Biochemist: The target is a phage protein, with this sequence: MAYVDSDYYKNTYKGTFIPDAELDSKLELASDDINSLTYNRIIGAGFDNLTPFQQDKIKKAVCIQAEFNYQYGDYLDLPVDSYSAGSVNVSFGKESNGVRTPNSVVNYLSQTGLTCRIL

The starting minibinder is: STLYEQRDLVYRKIERVVNSYFLYLMYQNGQISYNQMMKEVKRKGDKKMAKELKKYAKPSEKNKKKMLKVYKREMTKLEKKMEKISKKIDQ

Modelled complex:
């Protein structure tokens, strides 16, 4: 189950990269990625029990991660963080908890306090 | 101290509140003992949350609901402080 739906992606986040046919799937997979990045704390507390501030940051992070996964999905298993060809430079993000993720996702999630280790 | 240092301090407080609350949930669900929870909360130096965790320590849905209210209150205070500092940095 995704933390955002297609309506949020299109109308609130105003995303345009992910076609309708793939959107629900990508949002669900990105939500699973966010769960891994936050050590399943969102599942543990229940999303509705988090603060509105935390919910907002999570929703944005899911949308960004979904677009990242859609755009760079074929490269996410490569053992490199970036690729360059001439003047073209592409970053595949950095791996955290087995998830490749862009810096903007990490920045949104860190504001929630959900990404720090307990132990 | 700089505005960036002030923001970092608030972020660290947010992390401590989140960590204390999730240790509480692990304890209430039987994943860790009361002593394990309190040891880690005290190690992080969060005296406010340690007091609240003791107060609502008995496993029950009533106490989980009360602790959720404490969590939301403490997080909202810190989140508002973070937003104020962030606005000053952007000025």
């Amino acid at each position: 189950m995704a933390y955002v739906d297609s309506d949020y992606y299109k109308n609130t986040y105003k995303g345009t990269f992910i076609p309708d046919a793939e959107l629900d799937s990508k949002l669900e997979l990105a939500s699973d990625d966010i769960n891994s990045l936050t050590y399943n704390r969102i599942i543990g507390a229940g999303f509705d029990n988090l603060t509105p501030f935390q919910q907002d940051k999570i929703k944005k992070a899911v949308c960004i991660q979904a677009e990242f996964n859609y755009q760079y999905g074929d490269y996410l298993d490569l053992p490199v963080d970036s690729y360059s060809a001439g003047s073209v430079n592409v970053s595949f993000g950095k791996e955290s908890n087995g998830v490749r993720t862009p810096n903007s996702v990490v920045n949104y999630l860190s504001q929630t306090g959900l990404t720090c280790r307990i132990l | 101290s700089t505005l960036y240092e002030q923001r970092d301090l608030v972020y660290r407080k947010i992390e401590r509140v989140v960590n204390s609350y999730f240790l509480y949930l692990m304890y209430q669900n039987g994943q860790i003992s009361y002593n394990q929870m309190m040891k880690e909360v005290k190690r992080k130096g969060d005296k406010k949350m340690a007091k609240e965790l003791k107060k609502y320590a008995k496993p029950s849905e009533k106490n989980k609901k009360k602790m959720l209210k404490v969590y939301k209150r403490e997080m909202t205070k810190l989140e508002k402080k973070m937003e104020k500092i962030s606005k000053k940095i952007d000025q």

Structural biologist: All the structures and binding outcomes here are computed predictions, not measurements.

Biochemist: How would you describe the impact of the binder mutation M82Y on binding?

Structural biologist: Negative, by prediction. M82, on helix 4, has no consistent contact with the target, and with tyrosine there the complex cannot be modelled reliably. The contacts offer no explanation, and the start remains our working design.

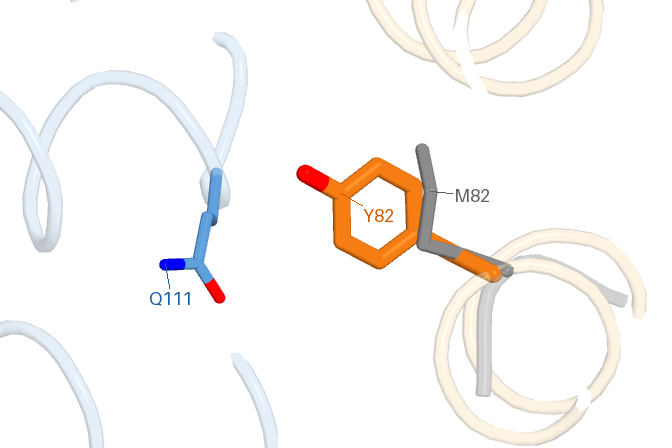
M82Y near target Q111, with the old side chain gray, the new one orange and the target's residues blue. Here and below, any dashes link polar atoms that lie close in one sampled model; the description keeps to bonds found in a majority of the models.

Biochemist: Explain how F22I/L68A changes binding.

Structural biologist: It is predicted to erode binding severely, leaving no dependable placement. F22 on helix 1 lies against target R41, A45 and L114, while L68 on helix 4 meets target N49. Both replacements are smaller and may leave gaps, but their effects can't be separated.

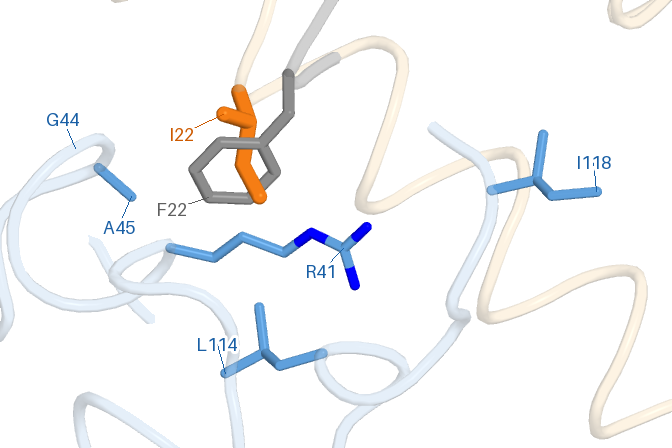
F22I beside target R41, A45 and L114.

Biochemist: Does N19D push affinity up or down?

Structural biologist: Far down, in the model. N19 on helix 1 rests against target I118, and the aspartate variant has no clear binding mode. The side chains are nearly the same size, so the cost may come from putting a negative charge beside a hydrophobic residue.

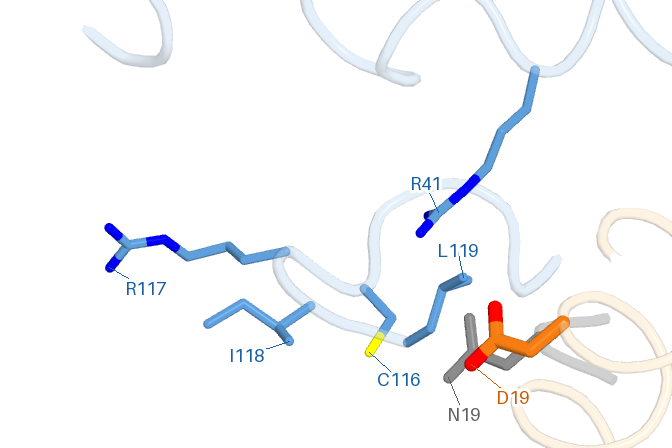
N19D with target R41 and C116 through L119.

Biochemist: Does E40K weaken binding?

Structural biologist: No, it strengthens predicted binding. E40 on helix 2 only grazes target L119, whereas lysine lies against that residue and hydrogen-bonds to its backbone. Lysine can donate a hydrogen bond to a backbone oxygen, which a charged glutamate cannot, and that plausibly explains the gain. E40K joins the working design.

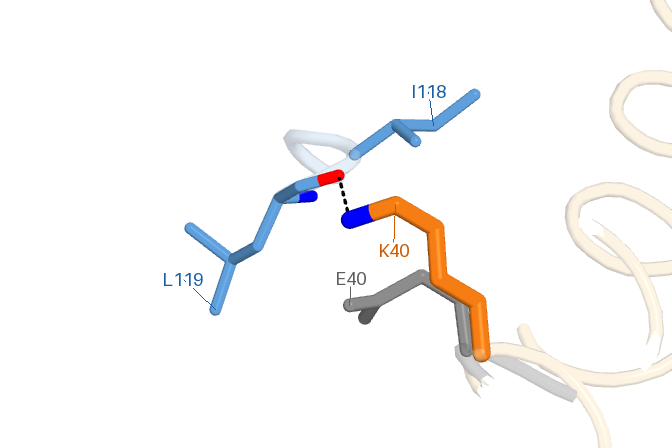
E40K beside target I118 and L119.

Biochemist: On that background, does binding rise after M82Y?

Structural biologist: No, it is expected to fall. Tyrosine reaches target Q111, where methionine has no lasting contact, and binder K44 picks up target I118. Those additions don't explain the decline, but they show that more contact need not mean a better design. M82 stays.

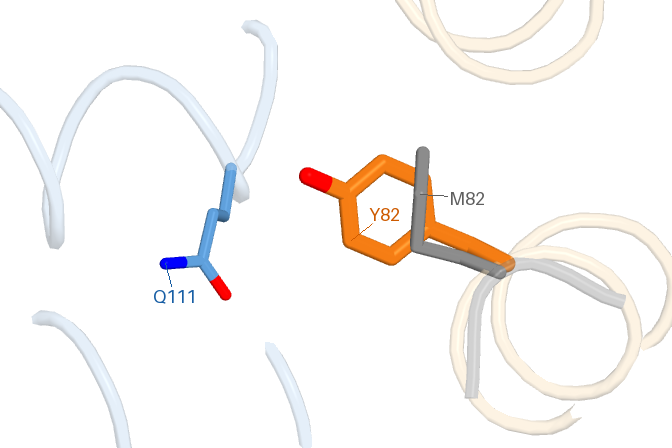
M82Y next to target Q111.

Biochemist: Does the R43E variant gain or lose affinity compared with the working design?

Structural biologist: It loses predicted affinity. R43 on helix 2 brushes target L119, while glutamate makes no consistent contact, and binder M75 also parts from target Q54. Together with E40K, this suggests that the area around target L119 prefers positive charge to negative.

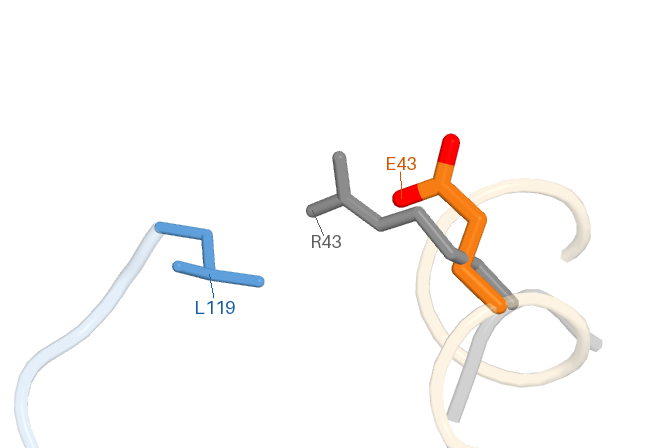
R43E near target L119.

Biochemist: What is the impact of E79M?

Structural biologist: Strongly negative, as computed. E79 on helix 4 hydrogen-bonds to target T51 and sits against both it and F53. The variant cannot be placed with confidence. Methionine has similar reach but lacks the carboxylate, so losing that hydrogen bond is a likely cause.

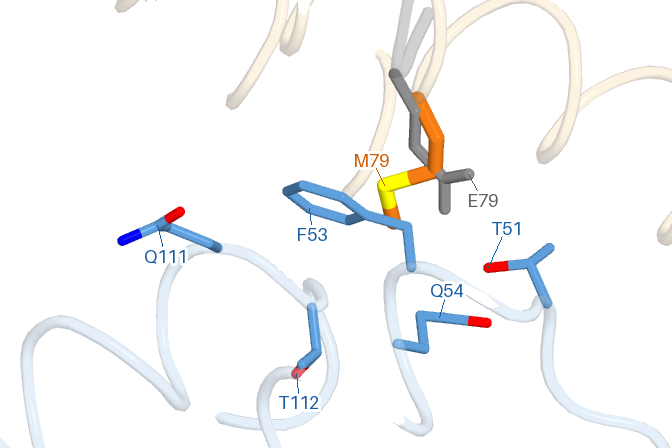
E79M among target T51, F53 and Q54.

Biochemist: Briefly, how does F22Y/E79R change binding?

Structural biologist: It sharply erodes modelled binding, and the arrangement of the complex becomes uncertain. Tyrosine adds a hydroxyl where F22 meets target R41, A45 and L114. Arginine reverses the charge of the side chain bonded to target T51. Either change could be responsible, or both.

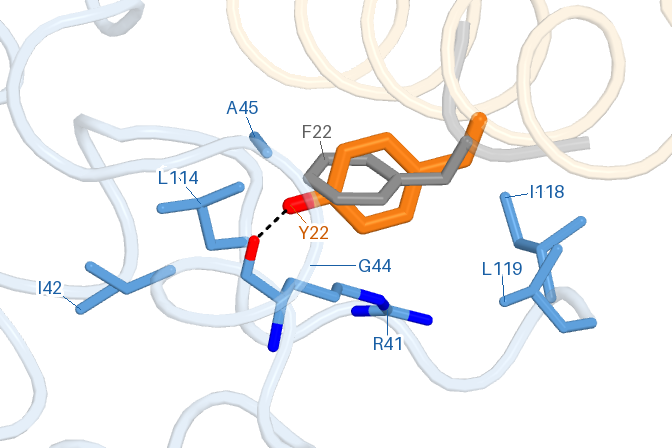
F22Y with target R41, A45, L114 and nearby residues.

Biochemist: I'd welcome your opinion on whether L68Q pushes affinity up or down.

Structural biologist: Down by a large margin, the prediction says. Glutamine keeps leucine's contact with target N49 and even adds a hydrogen bond to it, but binder M75 loses target Q54. The new bond may not repay the cost of stripping water from an amide and giving up leucine's nonpolar surface.

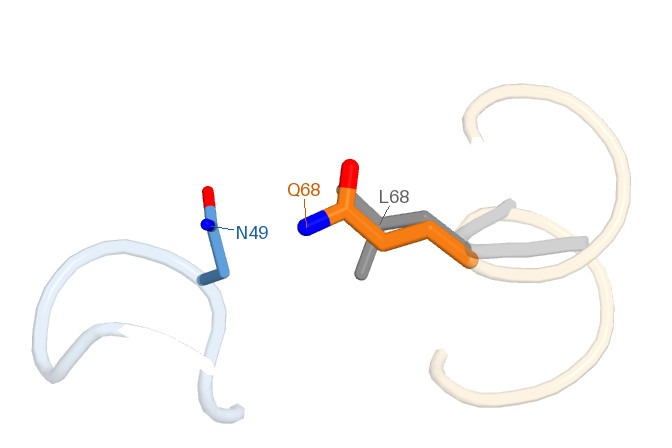
L68Q beside target N49.

Biochemist: Does N19W/Y71H weaken binding?

Structural biologist: Yes, predicted binding drops steeply, with no convincing fit to the target. Tryptophan may be too bulky where N19 lightly touches target I118. On helix 4, histidine may be too short to preserve Y71's hydrogen bond to target Q54. This variant doesn't tell us which matters.

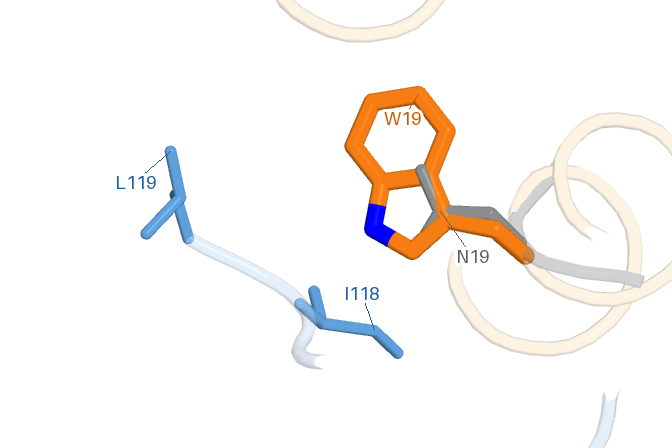
N19W laid onto the earlier design's pose, with target I118 and L119.

Biochemist: Can you tell whether binding rises after L25T?

Structural biologist: It falls in the model. L25 on helix 1 sits against target A45, whereas the shorter, more polar threonine only skims target G44 and A45. Binder Y21 gains contact with that alanine, and binder E83 loses target F53. Leucine probably covers this small patch better.

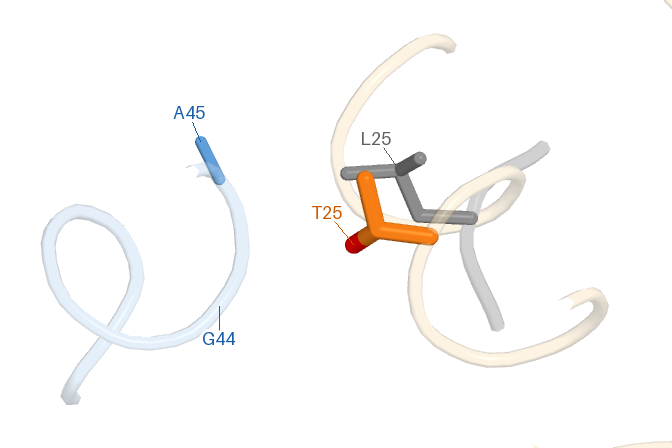
L25T near target G44 and A45.

Biochemist: Does the E79L variant gain or lose affinity?

Structural biologist: It is predicted to lose a great deal, and no reliable complex emerges. Like methionine, leucine offers hydrophobic surface but cannot reproduce glutamate's hydrogen bond to target T51. That strengthens the inference that nonpolar contact alone is insufficient here.

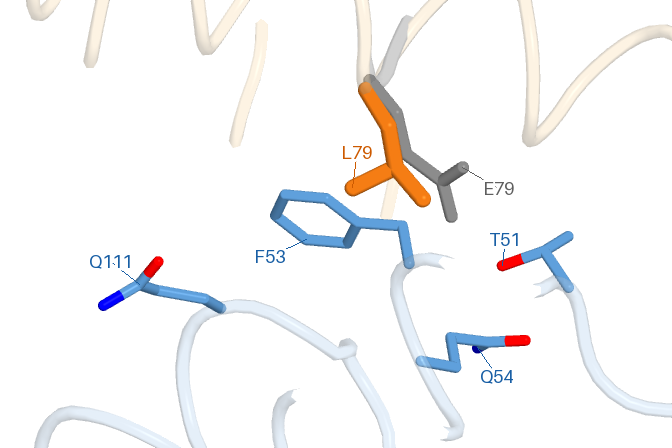
E79L laid onto the earlier design's pose, with target T51, F53 and Q54.

Biochemist: How would you describe the impact of K44D/K72S?

Structural biologist: Negligible, going by the prediction. Neither lysine nor aspartate at position 44, on helix 2, engages the target consistently. K72 on helix 4 leans on target N49, while serine just brushes N49 and T51, and binder M75 loses target Q54. That last contact can apparently go without a net penalty, so I wouldn't blame it alone for the earlier losses. The working design keeps both lysines.

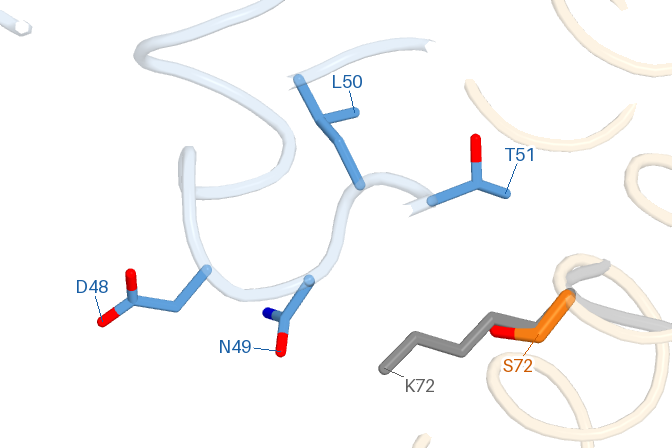
K72S alongside target D48 through T51.

Biochemist: How does Y11L change binding?

Structural biologist: It boosts predicted binding. Position 11 on helix 1 touches target Q111 with either side chain, so the contacts don't reveal why. Leucine might fit more easily or favor the helix. The working design now carries Y11L/E40K.

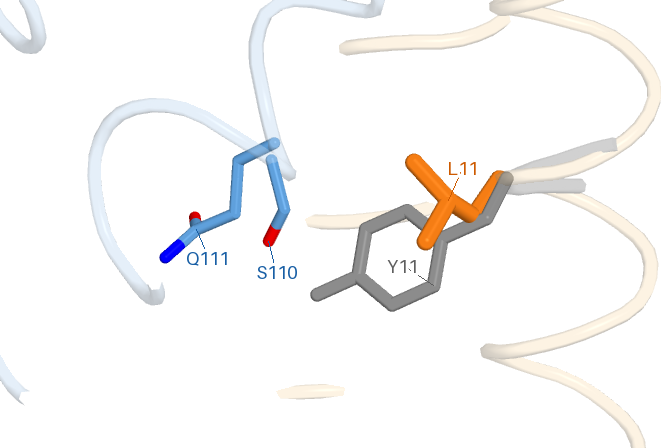
Y11L beside target S110 and Q111.

Biochemist: Which way does K72L/E83D push affinity?

Structural biologist: Down, as modelled. Leucine at 72 contacts target T51 instead of N49. Further along helix 4, E83 rests against target F53, a contact that aspartate fails to hold, presumably because it is one carbon shorter. Neither mutation is isolated, and neither is kept.

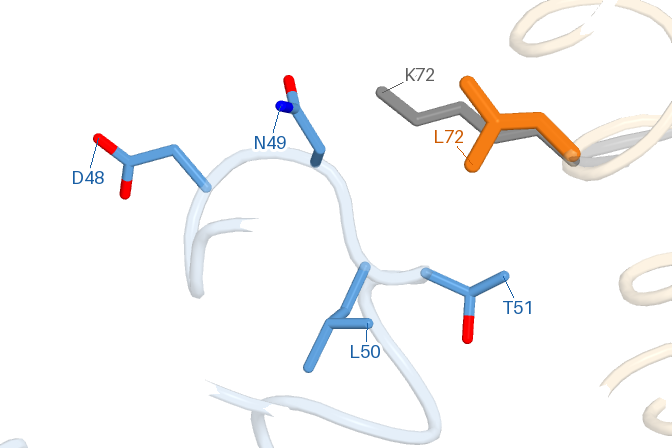
K72L alongside target D48 through T51.

Biochemist: Does L53I/M82Y weaken binding?

Structural biologist: No, it is predicted to strengthen it, and both mutations enter the working design. Binder position 53, on helix 3, has no regular target contact before or after. In this background M82 touches target F53 and Q111; tyrosine keeps only Q111, and binder L23 gains target I118. Since M82Y alone is unfavorable in the earlier backgrounds, context may matter. L53I could adjust the helical bundle, or L11 could leave room for tyrosine near target Q111, but neither new mutation can take the credit alone.

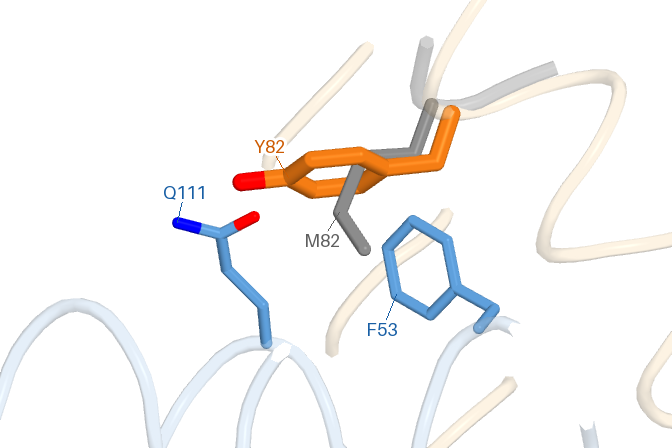
M82Y with target F53 and Q111.

Biochemist: Does binding rise after E15N?

Structural biologist: No, computed binding falls. Both side chains, on helix 1, contact target C116, so the contacts leave this unexplained. Glutamate's length, charge or greater tendency to form a helix might contribute. E15 stays.

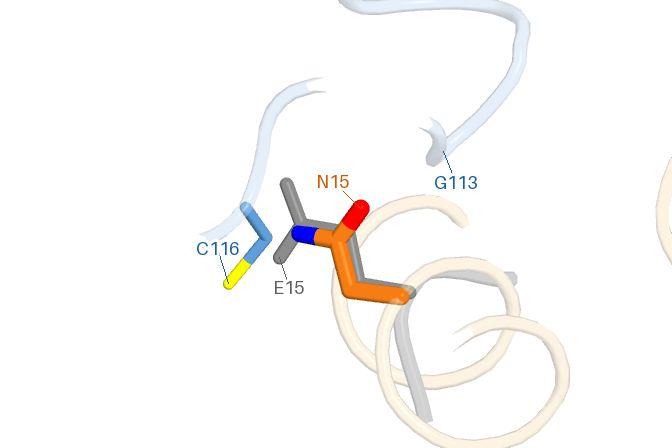
E15N near target G113 and C116.

Biochemist: Does the L25K variant gain or lose affinity against the working design?

Structural biologist: It loses affinity in the prediction, although lysine still lies against target A45. With threonine also unfavorable, I infer that this alanine is better matched by a fully nonpolar side chain than by a polar or charged one. L25 stays.

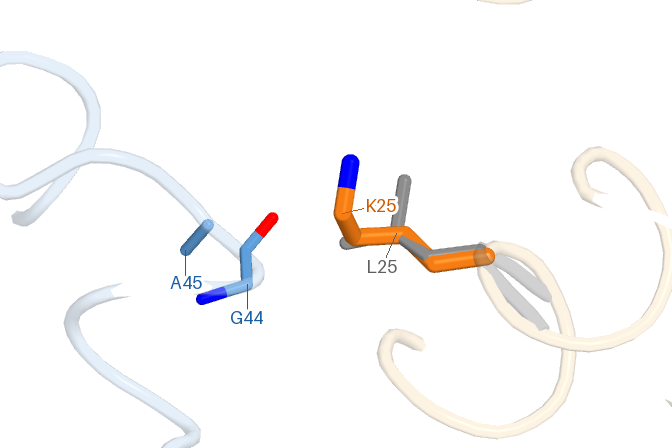
L25K beside target G44 and A45.

Biochemist: Which design comes out best overall?

Structural biologist: The Y11L/E40K/L53I/M82Y variant, which has a confidently modelled interface and is predicted to bind far better than the start. Its sequence is: STLYEQRDLVLRKIERVVNSYFLYLMYQNGQISYNQMMKKVKRKGDKKMAKEIKKYAKPSEKNKKKMLKVYKREMTKLEKKYEKISKKIDQ

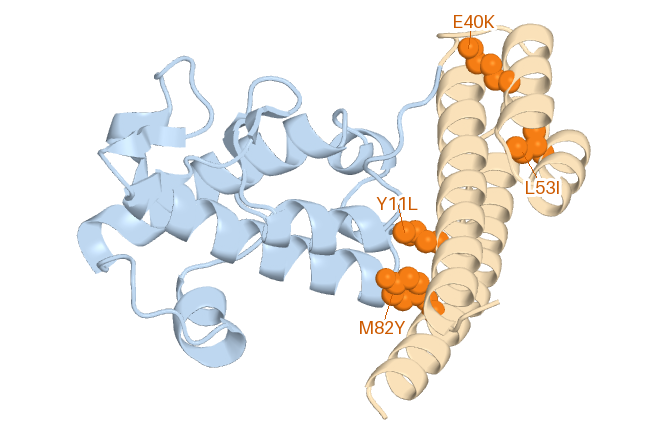
The whole final complex, with the target pale blue, the binder pale orange and the side chains that differ from the start as orange spheres.

Biochemist: So what does this target want from a binder?

Structural biologist: On helix 1, the predictions favor a largely hydrophobic face. F22 covers target R41, A45 and L114, with V18 against target G113 and L114, L23 against target I118, and L25 against target A45. Leucine is preferred to tyrosine at 11, glutamate to asparagine at 15, and neutral asparagine to aspartate at 19.

On helix 4, they favor specific hydrogen bonds surrounded by close packing. The clearest case is E79 bonding to target T51. Y71 bonds to target Q54 and E83 reaches target F53, though neither is changed on its own. Leucine suits position 68, opposite target N49, while tyrosine at 82 is favored only in the company of L11 and I53. On helix 2, they favor positive side chains near target L119: R43 is worth keeping, and both K40 and K44 bond to the L119 backbone in the best design.

The predictions argue against acidic residues at binder positions 19, 40 and 43, polar replacements for the leucines at 25 and 68, and hydrophobic substitutes for E79. F22 is also safest left alone, although that evidence comes only from paired mutations.